# Side-chain edits in a minibinder against a Bacillus HU protein

The target is an HU family DNA-binding protein from Bacillus, and the starting design is a helical minibinder of 79 residues.

Target sequence: MNKNELLEKMKERNRLSKSENQLAVDTFINIIYEALQNGEKVSLKGFGQFVTKERKSRNIRIPSSEKEVRVPAKEIPAFEPGEEFKNKVERIIE

Starting design: MSEEDIEIFAALASLMESILSRKLRKLGLTSIEKRLDRALERVRKSVDGPSEEFVKDFSEFMSTAIEAQMEIEEAEASS

This is the structural model for those sequences.
Amino acid sequence: MNKNELLEKMKERNRLSKSENQLAVDTFINIIYEALQNGEKVSLKGFGQFVTKERKSRNIRIPSSEKEVRVPAKEIPAFEPGEEFKNKVERIIE
Amino acid sequence: MSEEDIEIFAALASLMESILSRKLRKLGLTSIEKRLDRALERVRKSVDGPSEEFVKDFSEFMSTAIEAQMEIEEAEASS
């Protein structure tokens, strides 16, 4: 299944246009970002959770200039998959 | 549970990348755009691989996607 097929399946189920469904996915992304900015986490049962984690400061090398740049510590978003999501993705043969 | 579910999640990642990439290109945020594209590529490759690899790559993609939205908002706030 590709992106266009997903949009078509969404349209069949909710009767929204492809454009409206793209807007819905965009809105999903925006709402998660806003919640994390407010210090909240987003827990989606059956899927996983979006949280903020600290990324420690580090040095990175810039290949074109042969110099290192210190990347300061900051809080970054992370998605942590839940057990139900993992179980759905893993192929269990019984 | 089936290969169909893995492909649905990969299609979602592709749709999210498409939406975010358009915004990133308009704002000239090339570094994060390249990171997002590479994260999607890893998801696509892991569709045919071990399920643990797909879960890891998909999770990294989702994390990167929200980070991309953060950079978009920061850039728009500065203009």

All structures and outcomes here come from computational prediction of the interface, not from measurement.

The binder's first helix lies along the target's N-terminal region and the helix bearing Val25, Asp26 and Ile29. Its third helix runs from target Val89 across Phe85, Phe79, Phe47 and Phe50 to Tyr33. Each mutant is compared with the working design, the best so far. Edits always refer to the binder.

## L12Q and K23F

Binder Leu12 grazes target Leu6, and binder Lys23 forms a salt bridge with target Asp26. With L12Q and K23F, predicted affinity falls sharply. The mutant cannot be placed reliably on the target. Phenylalanine cannot pair with aspartate, which may contribute, though the two edits are not separated.

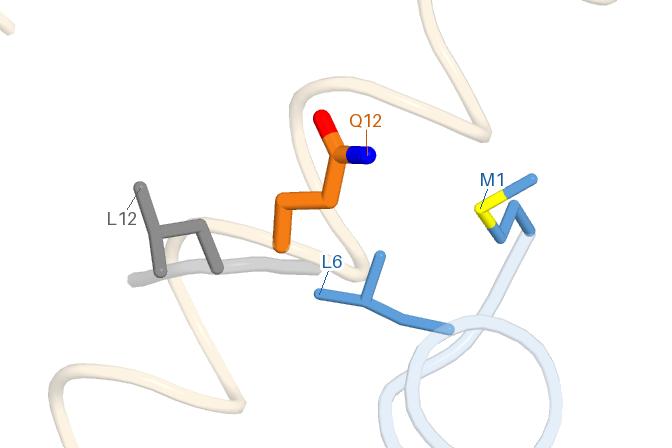
L12Q near target Met1 and Leu6, overlaid on the earlier pose, with the old side chain gray, the new one orange and target residues blue. In every panel, a dashed line is a polar contact in that particular model; the text counts only contacts that most of the models share.

## M1W, L15Q and V55M

Binder Met1 rests on target Lys88 and Val89, Leu15 on target Leu7 and Val25, and Val55 on target Pro81, Phe85 and Val89. The triple mutant is expected to be a much weaker binder. Its placement is uncertain; a polar amide among aliphatic groups or crowding by the larger residues could be responsible.

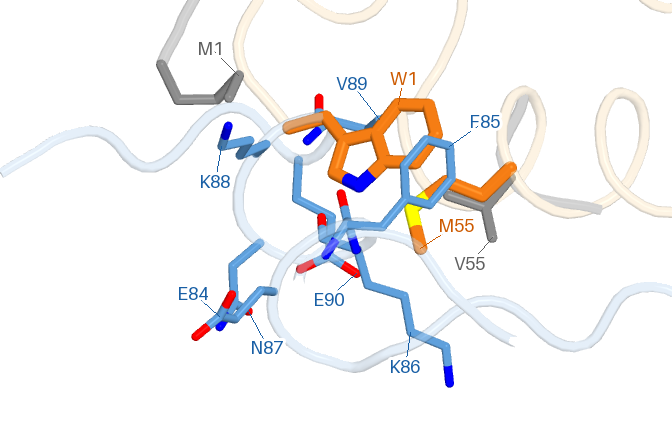
V55M and M1W beside target residues Glu84 to Glu90, overlaid on the earlier pose.

## M16V and S63L

Binder Met16 contacts target Ile29, while binder Ser63 sits against target Ala78 and hydrogen-bonds to the Phe79 backbone. Together, M16V and S63L are expected to hurt badly. No dependable complex emerges. Valine has less reach than methionine and leucine has no side-chain hydrogen-bonding group, so either could matter.

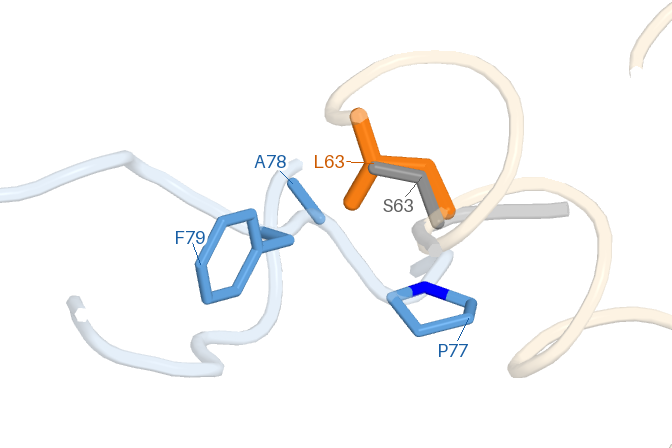
S63L beside target Pro77, Ala78 and Phe79, overlaid on the earlier pose.

## I8V, S14E and I66S

Binder Ile8 touches target Met1, Ser14 brushes target Lys3, and Ile66 nestles among target Ile32, Tyr33, Phe50 and Pro77. This mutant greatly underperforms in silico, leaving its binding mode unresolved. A small polar serine would fill that hydrophobic pocket poorly, making I66S a plausible but unproven cause.

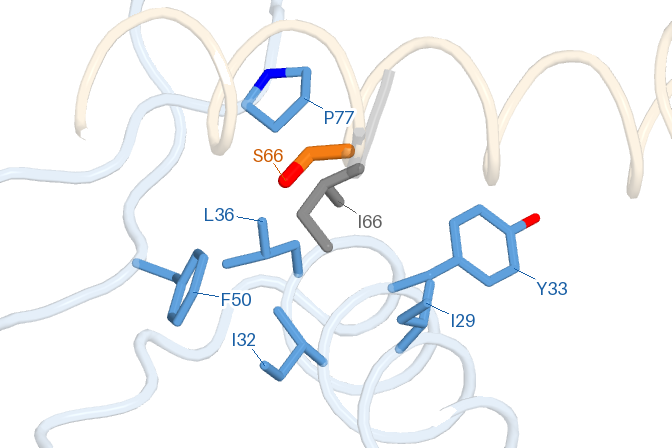
I66S among target Ile32, Tyr33, Phe50 and Pro77, overlaid on the earlier pose.

## E3H and L12E

Binder Glu3 and Leu12 make only marginal contact, with target Arg91 and Leu6 respectively. Predicted affinity falls with E3H and L12E. His3 finds no stable partner, Glu12 presses against target Leu6, and binder Ser18 loses its hydrogen bond to target Lys3. Binder Met70 and Glu74 gain contacts with target Lys74. Both polar replacements of Leu12 occur in poorer mutants, suggesting that this site prefers a nonpolar group.

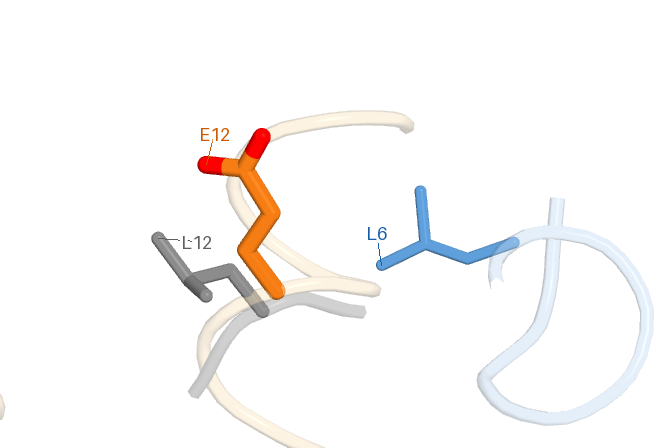
L12E next to target Leu6.

## F9Y and M70F

Binder Phe9 lies against target Phe47, Phe85 and Val89, and binder Met70 against target Tyr33 and Pro77. The mutant carrying F9Y and M70F outperforms in silico and becomes the working design. Tyr9 keeps the same partners, while Phe70 adds target Leu36, although binder Ile66 loses touch with target Tyr33. The broad ring at 70 may cover this hydrophobic patch better, but neither edit is tested alone.

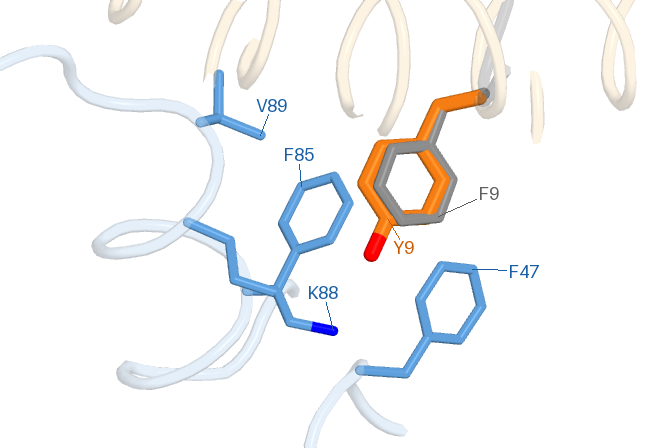
F9Y with target Phe47, Phe85, Lys88 and Val89.

## L20A, Q69T and F70Q

Binder Leu20 and Gln69 both meet target Ile29, and Gln69 also touches target Tyr33 and hydrogen-bonds to Asn30. Binder Phe70 covers target Tyr33, Leu36 and Pro77. Changing all three is expected to give a far weaker binder. No trustworthy arrangement is found, perhaps because so much side-chain surface is withdrawn around target Ile29 and Tyr33.

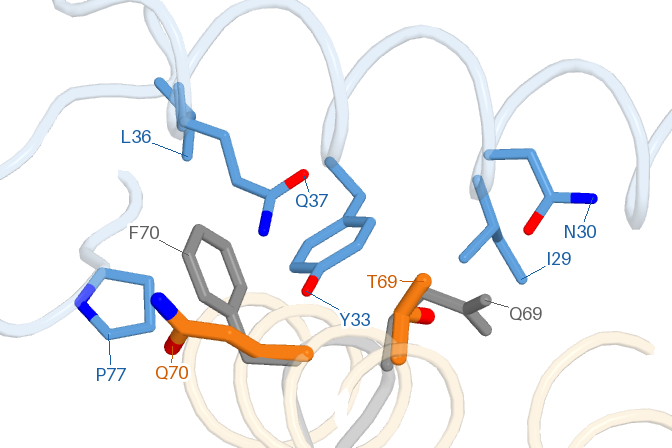
F70Q and Q69T near target Ile29, Asn30, Tyr33, Leu36 and Pro77.

## S2P, I8E and E73Q

Binder Ser2 contacts target Val89, Ile8 target Met1, and Glu73 target Tyr33. Predicted affinity rises, and all three edits enter the working design. Pro2 reaches target Glu90 as well as Val89, Glu8 keeps target Met1 and forms a salt bridge with target Lys9, and Gln73 stays on target Tyr33. Elsewhere, the binder's Val47 backbone hydrogen-bonds to target Arg91, and Phe70 gains target Gln37. The new charge pair may help, as may proline's suitability for the start of a helix.

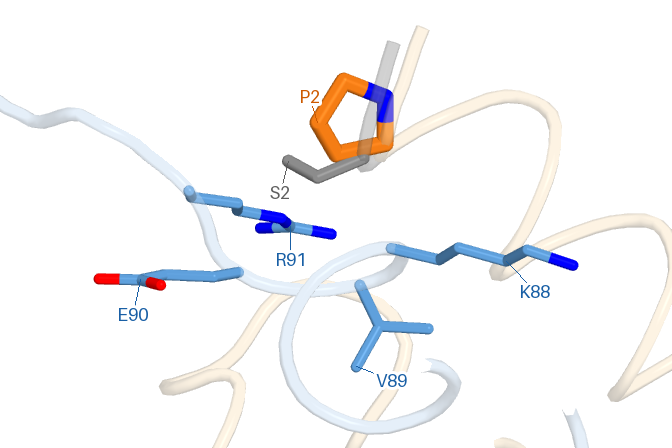
S2P beside target Lys88, Val89, Glu90 and Arg91.

## Y9I and L20W

Binder Tyr9 sits against target Phe47, Phe85 and Val89, and binder Leu20 against target Ile29. Y9I with L20W is expected to hurt considerably. Ile9 only skims target Phe85. Trp20 spreads over target Val25, Asp26 and Ile29, while binder Leu15, Ile19 and Phe70 lose target Val25, Asp26 and Gln37 respectively. Position 9 probably needs a ring to reach its partners, and the bulky tryptophan may displace its neighbors.

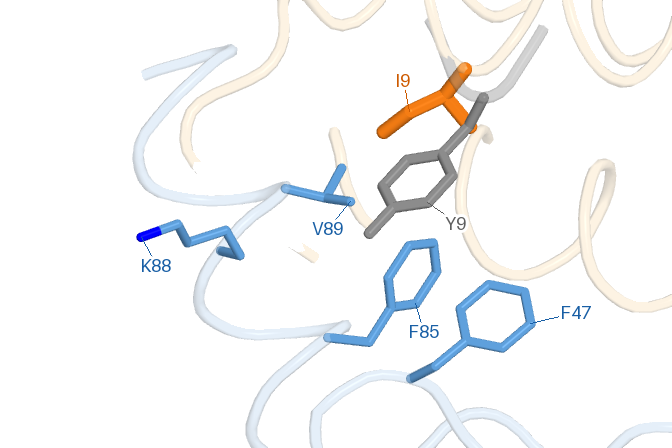
Y9I with target Phe47, Phe85, Lys88 and Val89.

## D5A and E7Q

In the working design, binder Asp5 and Glu7 lightly touch target Lys88 and Met1 respectively. D5A and E7Q leave predicted affinity essentially unchanged and are not retained. Ala5 settles against target Lys88, Gln7 hydrogen-bonds to the target Met1 backbone, and binder Ser51 bonds to the backbone of target Val89 and Arg91. Such peripheral hydrogen bonds may merely replace bonds to water.

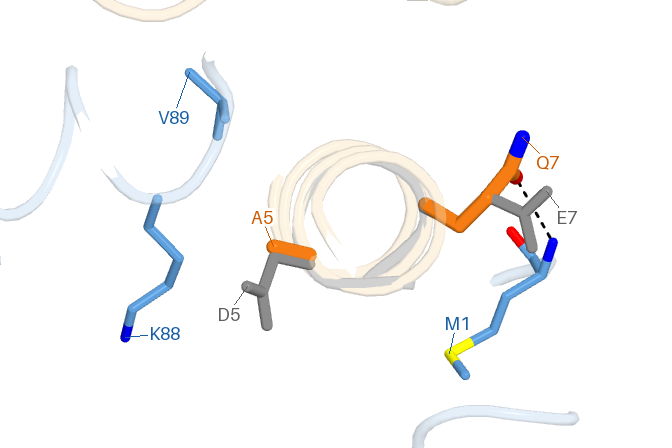
D5A and E7Q near target Met1, Lys88 and Val89.

## I66M, Q69L and F70M

Binder Ile66 contacts target Ile32, Phe50 and Pro77; Gln69 hydrogen-bonds to target Asn30; and Phe70 spans target Tyr33, Leu36, Gln37 and Pro77. This combination underperforms in silico. Met66 trades target Ile32 for Ile29, Leu69 touches target Asn30 without bonding to it, and Met70 gives up target Leu36 and Gln37 for Lys74. Binder Leu15 gains target Gln22 and Gln73 bonds to target Gln37, apparently without compensating. Hydrophobicity alone seems insufficient here.

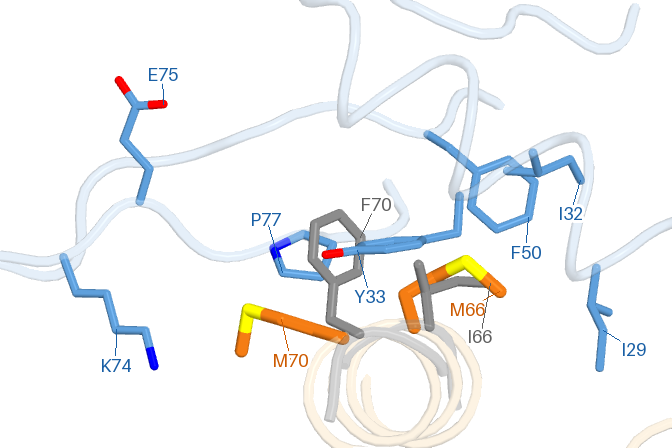
I66M and F70M among target Ile29, Ile32, Tyr33, Phe50, Lys74 and Pro77.

## D5A, E7Q and D48T

Binder Asp5, Glu7 and the loop residue Asp48 sit at the fringes of target Lys88, Met1 and Arg91 respectively. The mutant performs on a par with the working design in silico and is set aside. Ala5 and Gln7 repeat their earlier contacts, and binder Ser51 again bonds to the target Val89 backbone. Thr48 has no lasting partner, suggesting that Asp48 contributes little.

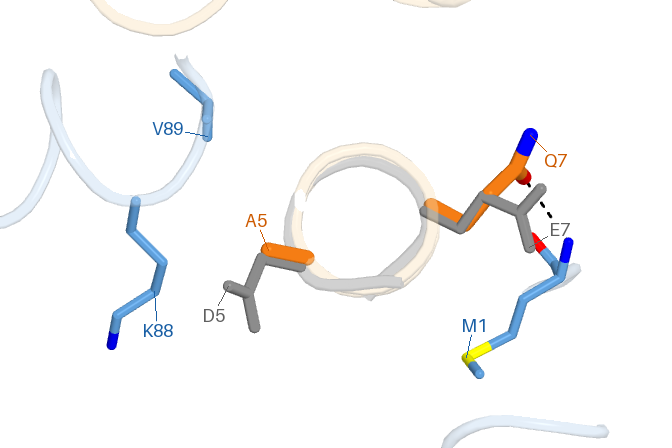
D5A and E7Q with target Met1, Lys88 and Val89.

## E7Q and D48T

Here binder Glu7 and Asp48, in faint contact with target Met1 and Arg91, change without Asp5. The pair is expected neither to help nor to hurt, so the working design stands. Gln7 again bonds to the target Met1 backbone, Thr48 grazes target Arg91, and binder Glu3 forms a salt bridge with that arginine. Comparison with the previous mutant indicates that D5A also makes little difference.

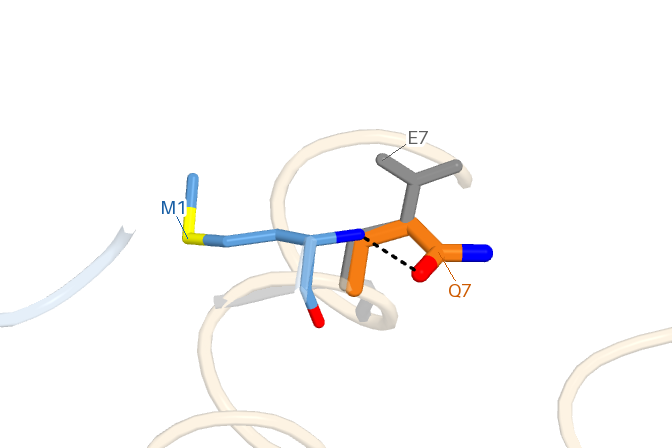
E7Q beside target Met1.

## F54Y and Q69F

Binder Phe54 leans on target Val89, and binder Gln69 lies against target Ile29 and Tyr33 while bonding to Asn30. With F54Y and Q69F, the design is expected to be a weaker binder. Tyr54 keeps its partner. Phe69 touches the same residues as glutamine but cannot make the hydrogen bond, and binder Phe70 loses target Gln37. Binder Asp48 and Ser51 gain hydrogen bonds near the target's C-terminus. As with Q69L, the missing amide may be costly.

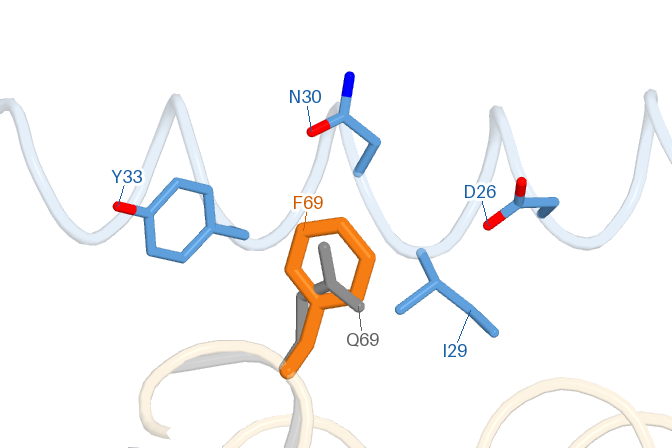
Q69F near target Asp26, Ile29, Asn30 and Tyr33.

## E7K, I66T and Q69Y

Binder Glu7 skirts target Met1, Ile66 occupies the pocket at target Ile32 and Phe50, and Gln69 bonds to target Asn30. Predicted affinity falls steeply for this mutant, whose position on the target is uncertain. Threonine, like serine, may be too small and polar at 66, although the charge reversal at 7 and the ring at 69 could also contribute.

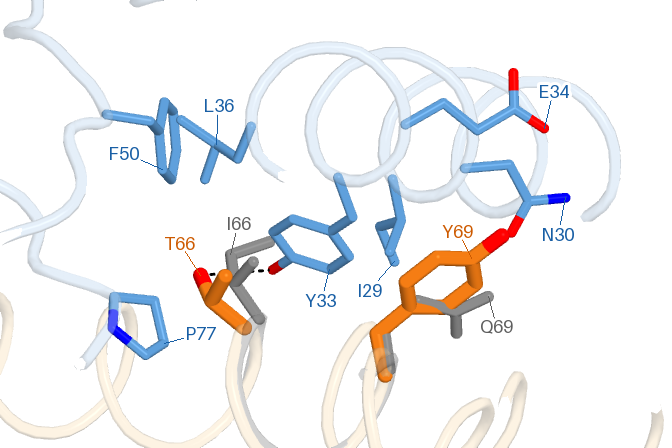
I66T and Q69Y among target Ile29, Asn30, Tyr33, Phe50 and Pro77.

## L15A, S63E and F70Y

Binder Leu15 contacts target Leu7 and Val25, Ser63 bonds to the target Phe79 backbone, and Phe70 covers the patch around target Tyr33 and Leu36. The three edits are expected to hurt severely. Ala15 only brushes target Lys3, Leu6 and Val25, and Tyr70 loses target Leu36. Glu63 keeps the backbone bond, but binder Ser59 and Met62 lose target Pro81 and Phe47. New contacts link binder Glu8 to target Arg13 and Met16 to target Phe28. Alanine probably leaves a gap, and the larger glutamate may shift the third helix.

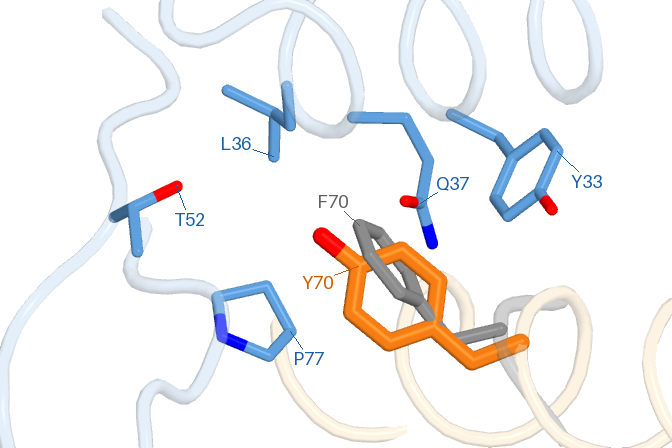
F70Y with target Tyr33, Leu36, Gln37, Thr52 and Pro77.

## The final design

The best design overall carries S2P, I8E, F9Y, M70F and E73Q. It outperforms the starting design in silico, and its interface is predicted with confidence.

Final sequence: MPEEDIEEYAALASLMESILSRKLRKLGLTSIEKRLDRALERVRKSVDGPSEEFVKDFSEFMSTAIEAQFEIQEAEASS

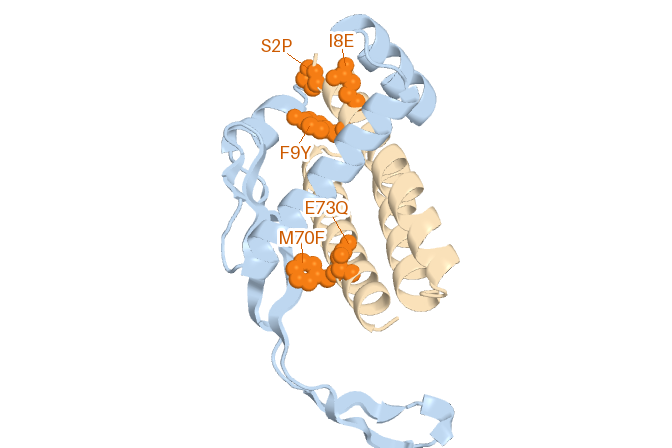
The final complex, with the target pale blue, the binder pale orange and side chains that differ from the start as orange spheres.

## What the target wants from a binder

The predictions favor a continuous hydrophobic face, though combined edits leave individual preferences as inferences. On the binder, this means an aromatic ring at 9 against target Phe47, Phe85 and Val89, leucine at 15, isoleucine at 66, and phenylalanine at 70 reaching target Tyr33 and Leu36. Binder Phe58 and Met62, never varied, cover the target's central phenylalanines.

Around this face, the favored design pairs binder Glu8 with target Lys9, Lys23 with target Asp26, Gln69 with target Asn30, and a small Ser63 with the target Phe79 backbone. Binder positions 5, 7 and 48 tolerate neutral replacements without predicted gain. The predictions argue against small or polar residues at 15 and 66, losing the ring at 9 or 70, enlarging 63, and replacing the amide at 69 with hydrophobic bulk.